The starting design is an antibody Fv modelled against ErpA, an iron-sulfur cluster insertion protein from Buchnera aphidicola.

Target sequence: MYNIKLTKNSIKKILKITNKKLYFRIYIIGGGCNGFKYNFKIEKKIKKNDIIIKKNNIKMLIDHISIKYIKNGKIDYLENLEGSKFVVNNPNAKTTCSCGISFST

Starting design: VH: EVQLVQSGAEVKKPGASVKVSCKASGFEIEFYAMHWVRQRPGQGLEWIGWILKEAEKTMFDPKFQGKARITVDASISTAYLELSRLRSDDTAVYYCSRVGGEYWGQGTLVTVSS VL: AVVMTQTPLSLPVTLGQPASISCKSSQSLLNSRGFTMLNWFQQRPGQSPKRLIYLVSTRASGVPDRFSGSGSGTDFTLKISRVEAEDLGVYYCWQDLSDEDTFGQGTKLEIK

Structure prediction before any mutation:
Amino acid sequence: MYNIKLTKNSIKKILKITNKKLYFRIYIIGGGCNGFKYNFKIEKKIKKNDIIIKKNNIKMLIDHISIKYIKNGKIDYLENLEGSKFVVNNPNAKTTCSCGISFST
Amino acid sequence: EVQLVQSGAEVKKPGASVKVSCKASGFEIEFYAMHWVRQRPGQGLEWIGWILKEAEKTMFDPKFQGKARITVDASISTAYLELSRLRSDDTAVYYCSRVGGEYWGQGTLVTVSS
Amino acid sequence: AVVMTQTPLSLPVTLGQPASISCKSSQSLLNSRGFTMLNWFQQRPGQSPKRLIYLVSTRASGVPDRFSGSGSGTDFTLKISRVEAEDLGVYYCWQDLSDEDTFGQGTKLEIK
């Protein structure tokens, strides 16, 4: 939950797709090119292991494991000619793969 | 600094109720699932249930359903466990914990005896 | 519900020697995100539980490196490479895979 920053682009996109009714889930999965991968999901249902982070009229769902890898990070939404995606920039990550989605500790 | 500080020991008679408090500092209690766990004398840990106040959702182990009530007062950053119709085998140390198990209260001894 | 079985339930030790505790689950603790949701907790006499290890093998902050965890699927092990007096107490494996948590029975680490 602590010190997660959202860029203007990410706030705009998240508010649009959640319509202020749904949760924005941010989580990690194993198996990325550096061992871990950030993923994003629009969600209605809260699970027991979730932490709720409320910021900029956005409700984020982050499980208690994933929060360790997302805290102090910055969430951005990138749009370019090649596509659009959410990304997490986390200063505590030692490496990020070239796709910008995977990291290692 | 995250801390969980529980209310003091209680002595109760069978049939009474008890309400144990758990005051949180260093975080906003309504945004984390708060768990209650008990430990009867000489026995292992038993999970009672959790509450996530922001979602207004609680969950209990079936053996505590209808026996335990878990609430949160976010204005004073405090979680509560209430046990009704106490029996001697409810004598235990009761712990609060935040989701993830990193932070625990100091425990509250509830003694049920005639 | 997932049943967690610890062996041994009592482990007599000599200070300075290694110790090993086994935990077996009735089903895989691997979640859909590729993480195995197995924790180890320590409870010293008269104290609250303290998390030692999460995700099978990751030490919690401030936990000495003489503690290590290993295993996969349903079989897990906690090792202490050299037991110190402060390590005496009860150790629990604990799964948090889904909505209901379950714990092993505990293993009491005590002086021979």

Residues are numbered sequentially along each chain, not by an antibody convention. Every structure and binding outcome here is predicted rather than measured.

Heavy-chain CDR-H1 and CDR-H2 lie against the target strand carrying Ile51 and Ile52 and the loop before it, where target Lys48 meets both antibody chains. Light-chain CDR-L1 covers the target strand from Tyr27 to Gly30, while target Ile65 and Lys68 sit on a helix near light-chain CDR-L2. Each trial modifies the best design so far, called the reference.

## Trial 1

Light-chain Phe35 to Asn is paired with light-chain Asp99 to Arg. Phe35 packs against target Ile28, Ile29 and Phe36, while Asp99 only grazes target Lys48. The predicted interaction loses strength against the reference. Asn35 barely reaches Ile28, Arg99 stays peripheral, and light-chain Arg33 loses target Ile29 and Gly30. Lost hydrophobic packing is a plausible cause, though the substitutions are not separated.

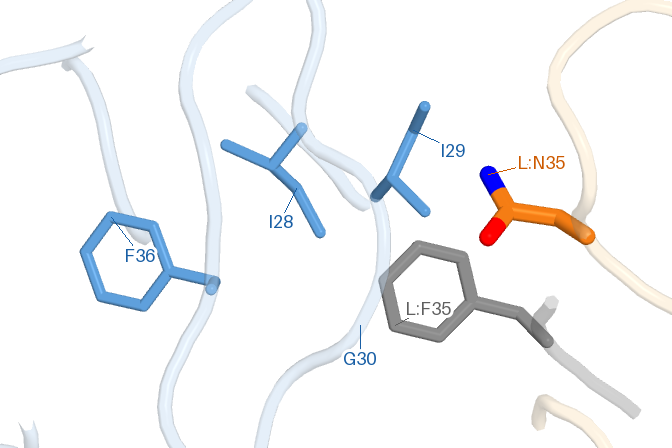
Light-chain Phe35 to Asn beside target Ile28, Ile29 and Phe36, with the old side chain gray, the new one orange and target residues blue. Throughout, dashed lines are the polar contacts of just the one model drawn; the text follows the consensus of the predictions, so the two can differ.

## Trial 2

Heavy-chain Phe31 to Leu comes with light-chain Asp96 to Asn. Phe31 packs on target Ile52 and Lys54 and pairs with the Ile52 backbone; Asp96 hydrogen-bonds to target Asn49 and His64. Against the reference, the pair likely loses on predicted binding. Leu31 keeps Ile52 but not Lys54, and Asn96 keeps Asn49 but not His64. Either the smaller side chain or the missing charge could be responsible.

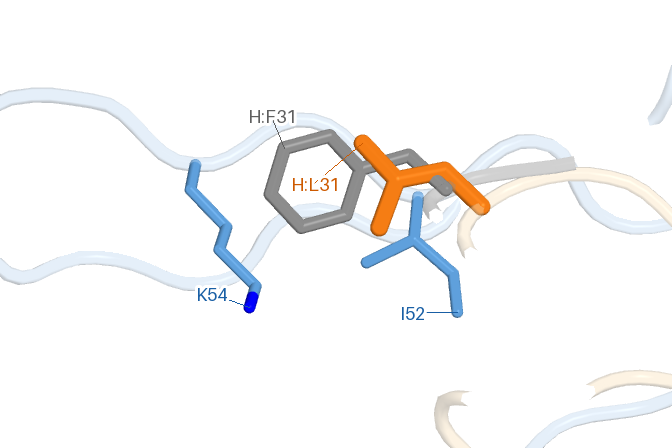
Heavy-chain Phe31 to Leu beside target Ile52 and Lys54.

## Trial 3

Light-chain Phe35 to Tyr adds a hydroxyl to the ring resting on target Ile28, Ile29 and Phe36. In the model, this variant looks like a worse binder than the reference. Tyr35 trades that packing for a hydrogen bond to the Ile28 backbone, and light-chain Arg33 again loses Ile29 and Gly30. The site seems to favor a wholly nonpolar ring.

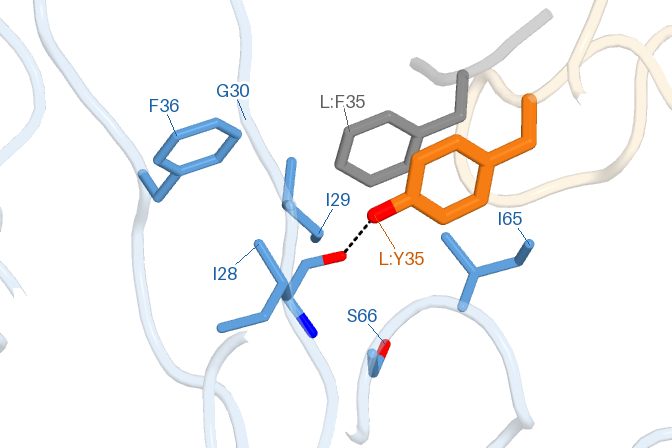
Light-chain Phe35 to Tyr beside target Ile28, Ile29, Phe36 and Ile65.

## Trial 4

Heavy-chain Ala55 to Phe enlarges a residue that touches target Ile46. The substitution is predicted to leave the antibody less able to bind. Phe55 reaches target Tyr23 and Ile52 as well as Ile46, but light-chain Phe35 loses target Phe36. The local contacts do not explain the decline.

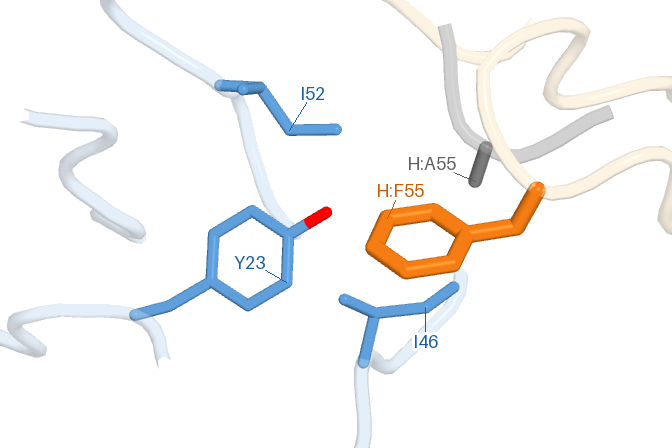
Heavy-chain Ala55 to Phe beside target Tyr23, Ile46 and Ile52.

## Trial 5

Light-chain Asp96 to Gly and Asp99 to Ala remove two acids from CDR-L3. The first bonds to target Asn49 and His64; the second skims target Lys48. The computed interaction loses a great deal of strength against the reference. No reliable pose emerges, so new contacts cannot be read. Glycine may loosen the loop, and losing negative charge near a lysine could also matter.

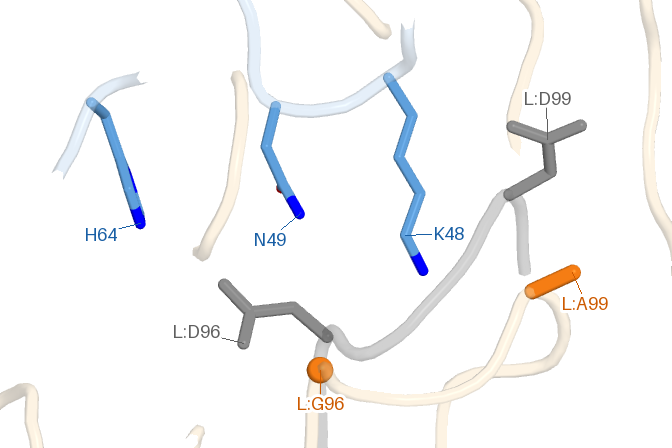
Light-chain Asp96 to Gly and Asp99 to Ala beside target Lys48, Asn49 and His64.

## Trial 6

Heavy-chain Ala55 to Ile accompanies light-chain Leu55 to Arg. The old residues pack on target Ile46 and Ile65, respectively. Against the reference, the pair is expected to lose heavily on binding. The model cannot place the antibody with confidence. Arginine may suit the nonpolar Ile65 poorly, and extra bulk at heavy-chain position 55 may be unwelcome, as in trial 4.

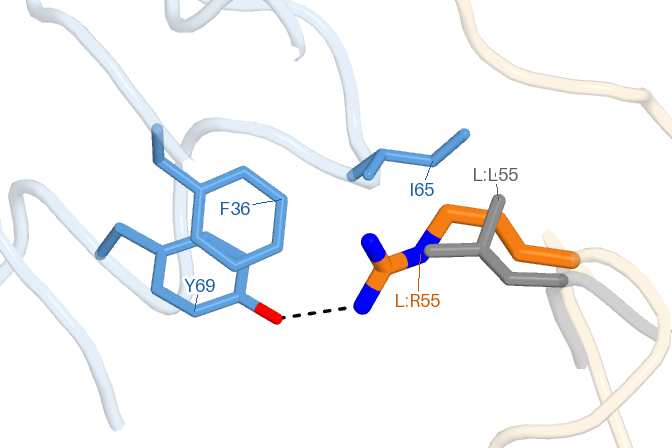
Light-chain Leu55 to Arg beside target Phe36, Ile65 and Tyr69.

## Trial 7

Light-chain Arg33 to Ile joins light-chain Asp99 to Ser. Arg33 forms a salt bridge with target Asp63, packs on Tyr27 and Ile29 and bonds to the Gly30 backbone, though target Arg25 and Lys47 are close. Asp99 hardly touches target Lys48. The variant looks like a far worse binder than the reference in the prediction. Its pose is uncertain. Isoleucine cannot make the salt bridge, a plausible cost, but Ser99 may contribute.

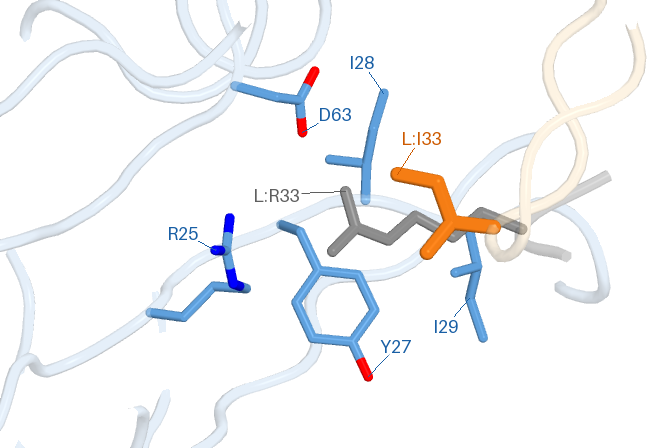
Light-chain Arg33 to Ile beside target Arg25, Tyr27, Ile29 and Asp63.

## Trial 8

Heavy-chain Ala33 to Ser is combined with light-chain Tyr54 to Ile. Ala33 brushes target Lys48 and Asp50, and Tyr54, a framework residue, packs on target Lys68. The pair is predicted to leave the antibody better able to bind, and it becomes the reference.

Ser33 hydrogen-bonds to the backbone of Lys48 and Asp50, and heavy-chain His35 and Trp50 engage the same target loop more fully. Ile54 makes no steady contact, and heavy-chain Glu102 loses its salt bridge to Lys68. A small hydroxyl meeting exposed backbone is the likelier source of the gain, although it is not tested alone.

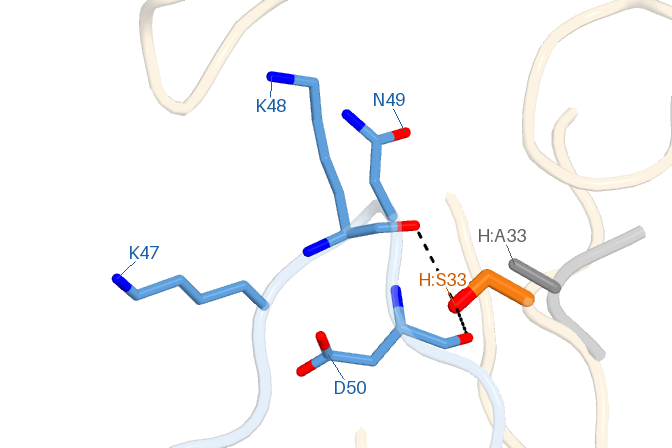
Heavy-chain Ala33 to Ser beside target Lys47, Lys48, Asn49 and Asp50.

## Trial 9

Heavy-chain Lys53 to Ala shortens a CDR-H2 residue with no steady target contact. The predicted interaction gains strength over the reference, and Ala53 is carried forward. It makes no steady contact either, but heavy-chain Ser33 gains a backbone hydrogen bond with target Asp50, while light-chain Asp96 loses a bond to Asn49. The effect appears indirect, perhaps from removing positive charge near a lysine-rich target.

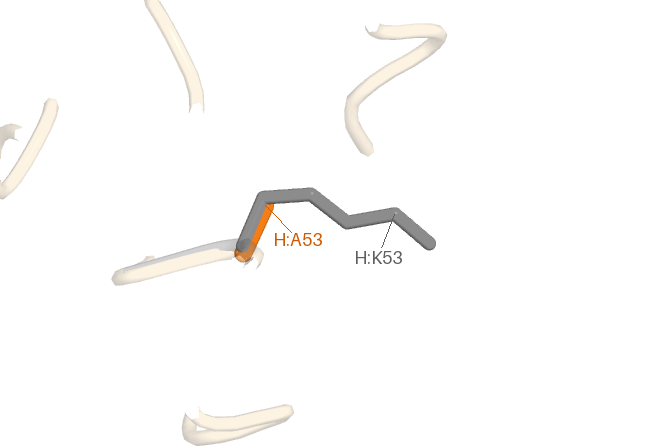
Heavy-chain Lys53 to Ala, with no target residue close enough to be drawn.

## Trial 10

Light-chain Arg33 to Tyr and Asp101 to Leu replace residues that form salt bridges with target Asp63 and Lys48, respectively. Against the reference, the pair likely loses by a wide margin on predicted binding. Tyr33 retains target Tyr27, Ile29 and Gly30, and Leu101 packs on Lys48, but both salt bridges are gone. Packing apparently cannot replace one or both of these charge pairs.

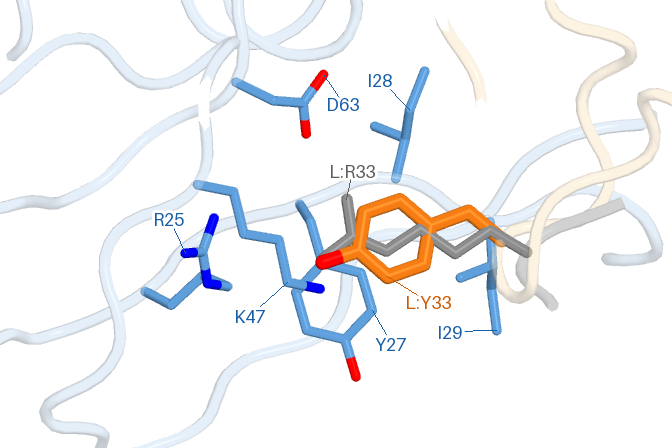
Light-chain Arg33 to Tyr beside target Arg25, Tyr27, Ile29 and Asp63.

## Trial 11

Light-chain Met37 to Leu alters a residue resting on target Ile65. The modelled variant looks like neither a better nor a worse binder than the reference, which keeps Met37. Leu37 scarcely reaches Ile65, suggesting that this contact contributes little.

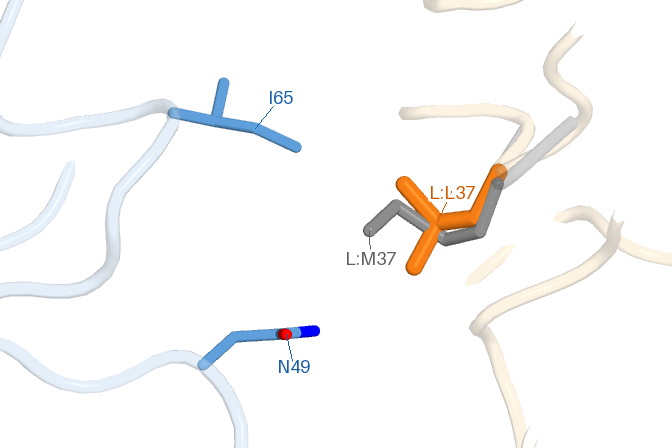
Light-chain Met37 to Leu beside target Asn49 and Ile65.

## Trial 12

Heavy-chain Tyr32 to Lys replaces a ring packed against target Tyr2 and Ile51. The substitution is expected to leave the antibody much less able to bind. Lys32 touches both and hydrogen-bonds to Tyr2, but heavy-chain Ser33 loses its backbone pairing with target Asp50, and heavy-chain Lys57 loses Ile46. A flexible, charged side chain probably supports this surface less well than a ring.

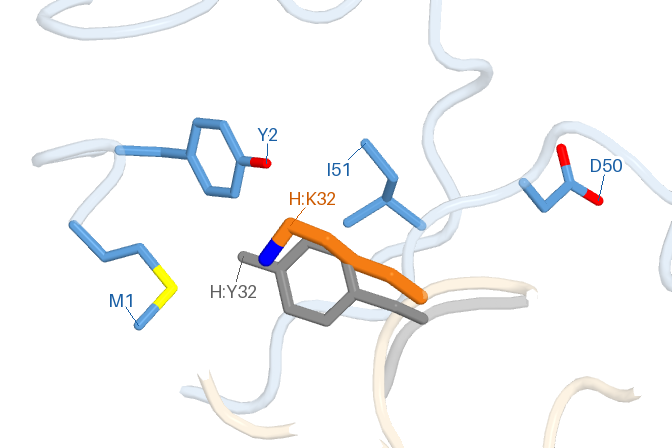
Heavy-chain Tyr32 to Lys beside target Tyr2, Asp50 and Ile51.

## Trial 13

Light-chain Phe35 to Trp comes with light-chain Leu55 to Asn. Phe35 sits on target Ile28, Ile29 and Phe36, and Leu55 on Ile65. The computed interaction loses strength against the reference. Trp35 gives up Ile29 and reaches Ile65 and Tyr69, while Asn55 still touches Ile65. Heavy-chain hydrogen bonds to the target backbone at Lys48 and Asp50 disappear. The larger ring may shift the fit, or asparagine may be too polar for Ile65.

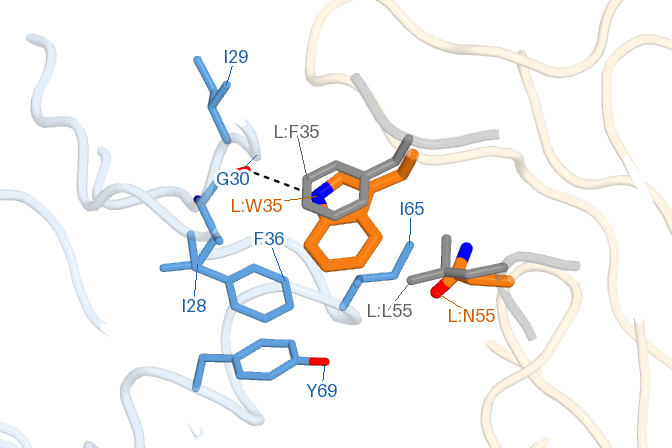
Light-chain Phe35 to Trp and Leu55 to Asn beside target Ile28, Phe36, Ile65 and Tyr69.

## Trial 14

Heavy-chain Glu54 to Tyr is paired with light-chain Ile54 to Tyr, which restores the starting residue. Glu54 packs on target Ile52 and forms a salt bridge with Lys59; Ile54 only grazes target Lys68. Against the reference, the pair likely wins on predicted binding, and both substitutions are kept.

Heavy-chain Tyr54 covers target Tyr23, Ile46 and Ile52 while hydrogen-bonding to Lys59. Light-chain Tyr54 packs on Ile65 and Lys68, and the salt bridge from heavy-chain Glu102 returns, though some heavy-chain bonds to the Lys48 and Asp50 backbone lapse. Both rings plausibly help by covering nonpolar surface, but their shares are unknown.

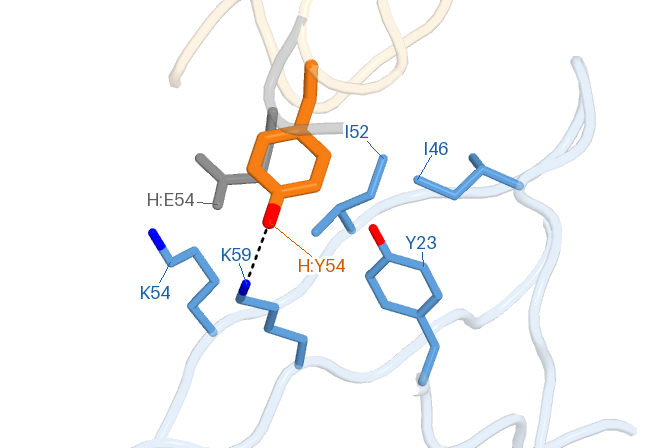
Heavy-chain Glu54 to Tyr beside target Tyr23, Ile46, Ile52 and Lys59.

## Trial 15

Heavy-chain Tyr32 to Pro and Ser33 to Asp change neighbors in CDR-H1. Tyr32 packs on target Tyr2 and Ile51 and bonds to Tyr2, while Ser33 bonds to the Lys48 backbone. The variant looks like a much worse binder than the reference in the model. Pro32 barely meets the target, Asp33 bonds to the Asn49 backbone instead, and heavy-chain Phe31 loses its backbone pairing with Ile52. Losing the ring probably hurts, as in trial 12, and proline may also distort the loop.

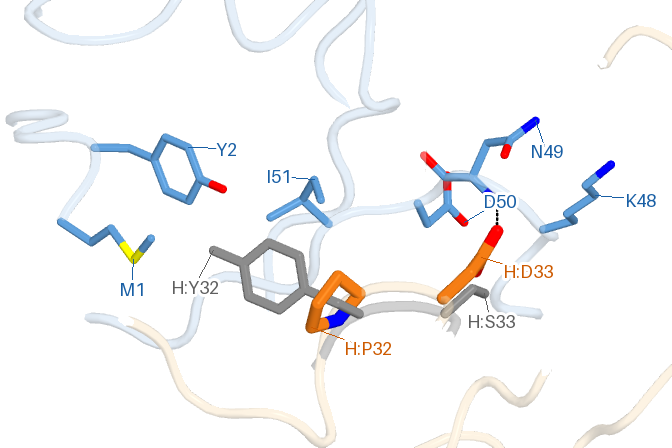
Heavy-chain Tyr32 to Pro and Ser33 to Asp beside target Tyr2, Lys48, Asn49 and Ile51.

## Trial 16

Heavy-chain Phe31 to Pro accompanies heavy-chain Gly100 to Asn. Phe31 lies on target Ile52 and Lys54, and Gly100 just reaches target His64. The pair is predicted to leave the antibody far less able to bind than the reference. Pro31 keeps the backbone bond to Ile52 but packs on target Met1 instead. Asn100 bonds to His64, while heavy-chain Ser33 shifts from target Lys48 to Asn49. The lost aromatic packing or a reshaped CDR-H3 could each be responsible.

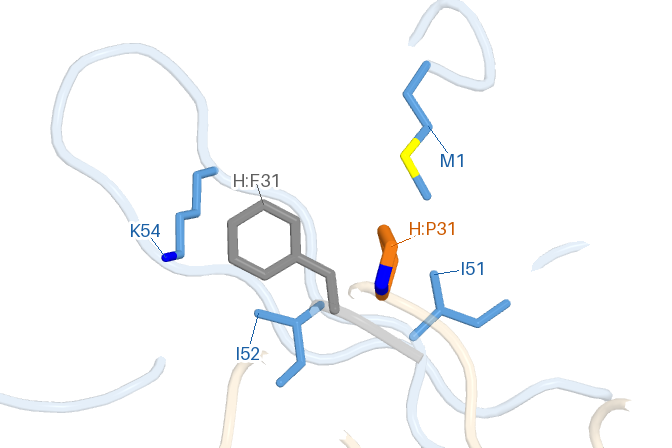
Heavy-chain Phe31 to Pro beside target Met1, Ile52 and Lys54.

## What the predictions favor

The best design comes from trial 14 and is predicted to bind far better than the start, with a confidently modelled interface. It carries heavy-chain Ala33 to Ser, Lys53 to Ala and Glu54 to Tyr, and its light chain is back to the starting sequence.

Final design: VH: EVQLVQSGAEVKKPGASVKVSCKASGFEIEFYSMHWVRQRPGQGLEWIGWILAYAEKTMFDPKFQGKARITVDASISTAYLELSRLRSDDTAVYYCSRVGGEYWGQGTLVTVSS VL: AVVMTQTPLSLPVTLGQPASISCKSSQSLLNSRGFTMLNWFQQRPGQSPKRLIYLVSTRASGVPDRFSGSGSGTDFTLKISRVEAEDLGVYYCWQDLSDEDTFGQGTKLEIK

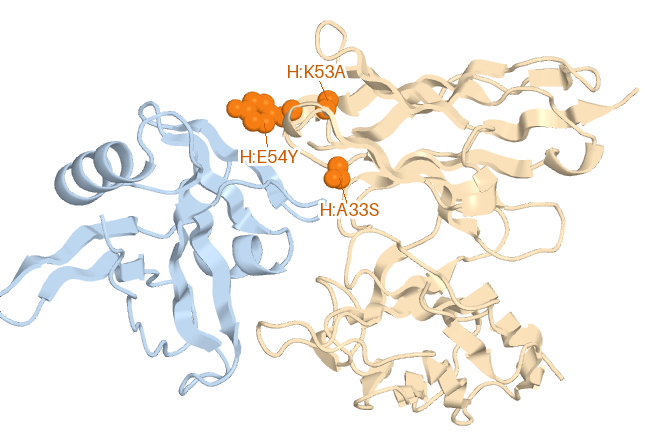
The whole final complex, with the target pale blue, the antibody pale orange and side chains that differ from the start as orange spheres.

The predictions favor aromatic rings on the target's nonpolar patches: heavy-chain Phe31 and Tyr32 along Ile51 and Ile52, heavy-chain Tyr54 over Tyr23, Ile46 and Ile52, and light-chain Phe35 on Ile28 and Ile29. Light-chain Tyr54 and Leu55 cover target Ile65.

Polar partners appear to hold the rest. Heavy-chain Ser33 offers a small hydroxyl to the target Lys48 backbone, light-chain Asp101 pairs with that lysine's charge, light-chain Asp96 meets Asn49 and His64, and light-chain Arg33 pairs with Asp63. Several of these preferences rest on paired substitutions and remain tentative.

The single substitutions argue against lysine at heavy-chain positions 32 and 53, a bulky ring at heavy-chain 55 and a hydroxyl on the light-chain Phe35 ring. The pairs add cautions against proline in CDR-H1, polar residues at light-chain 55 and loss of the salt bridges to target Asp63 and Lys48. Extra contacts alone do not ensure stronger predicted binding, especially when others are lost elsewhere.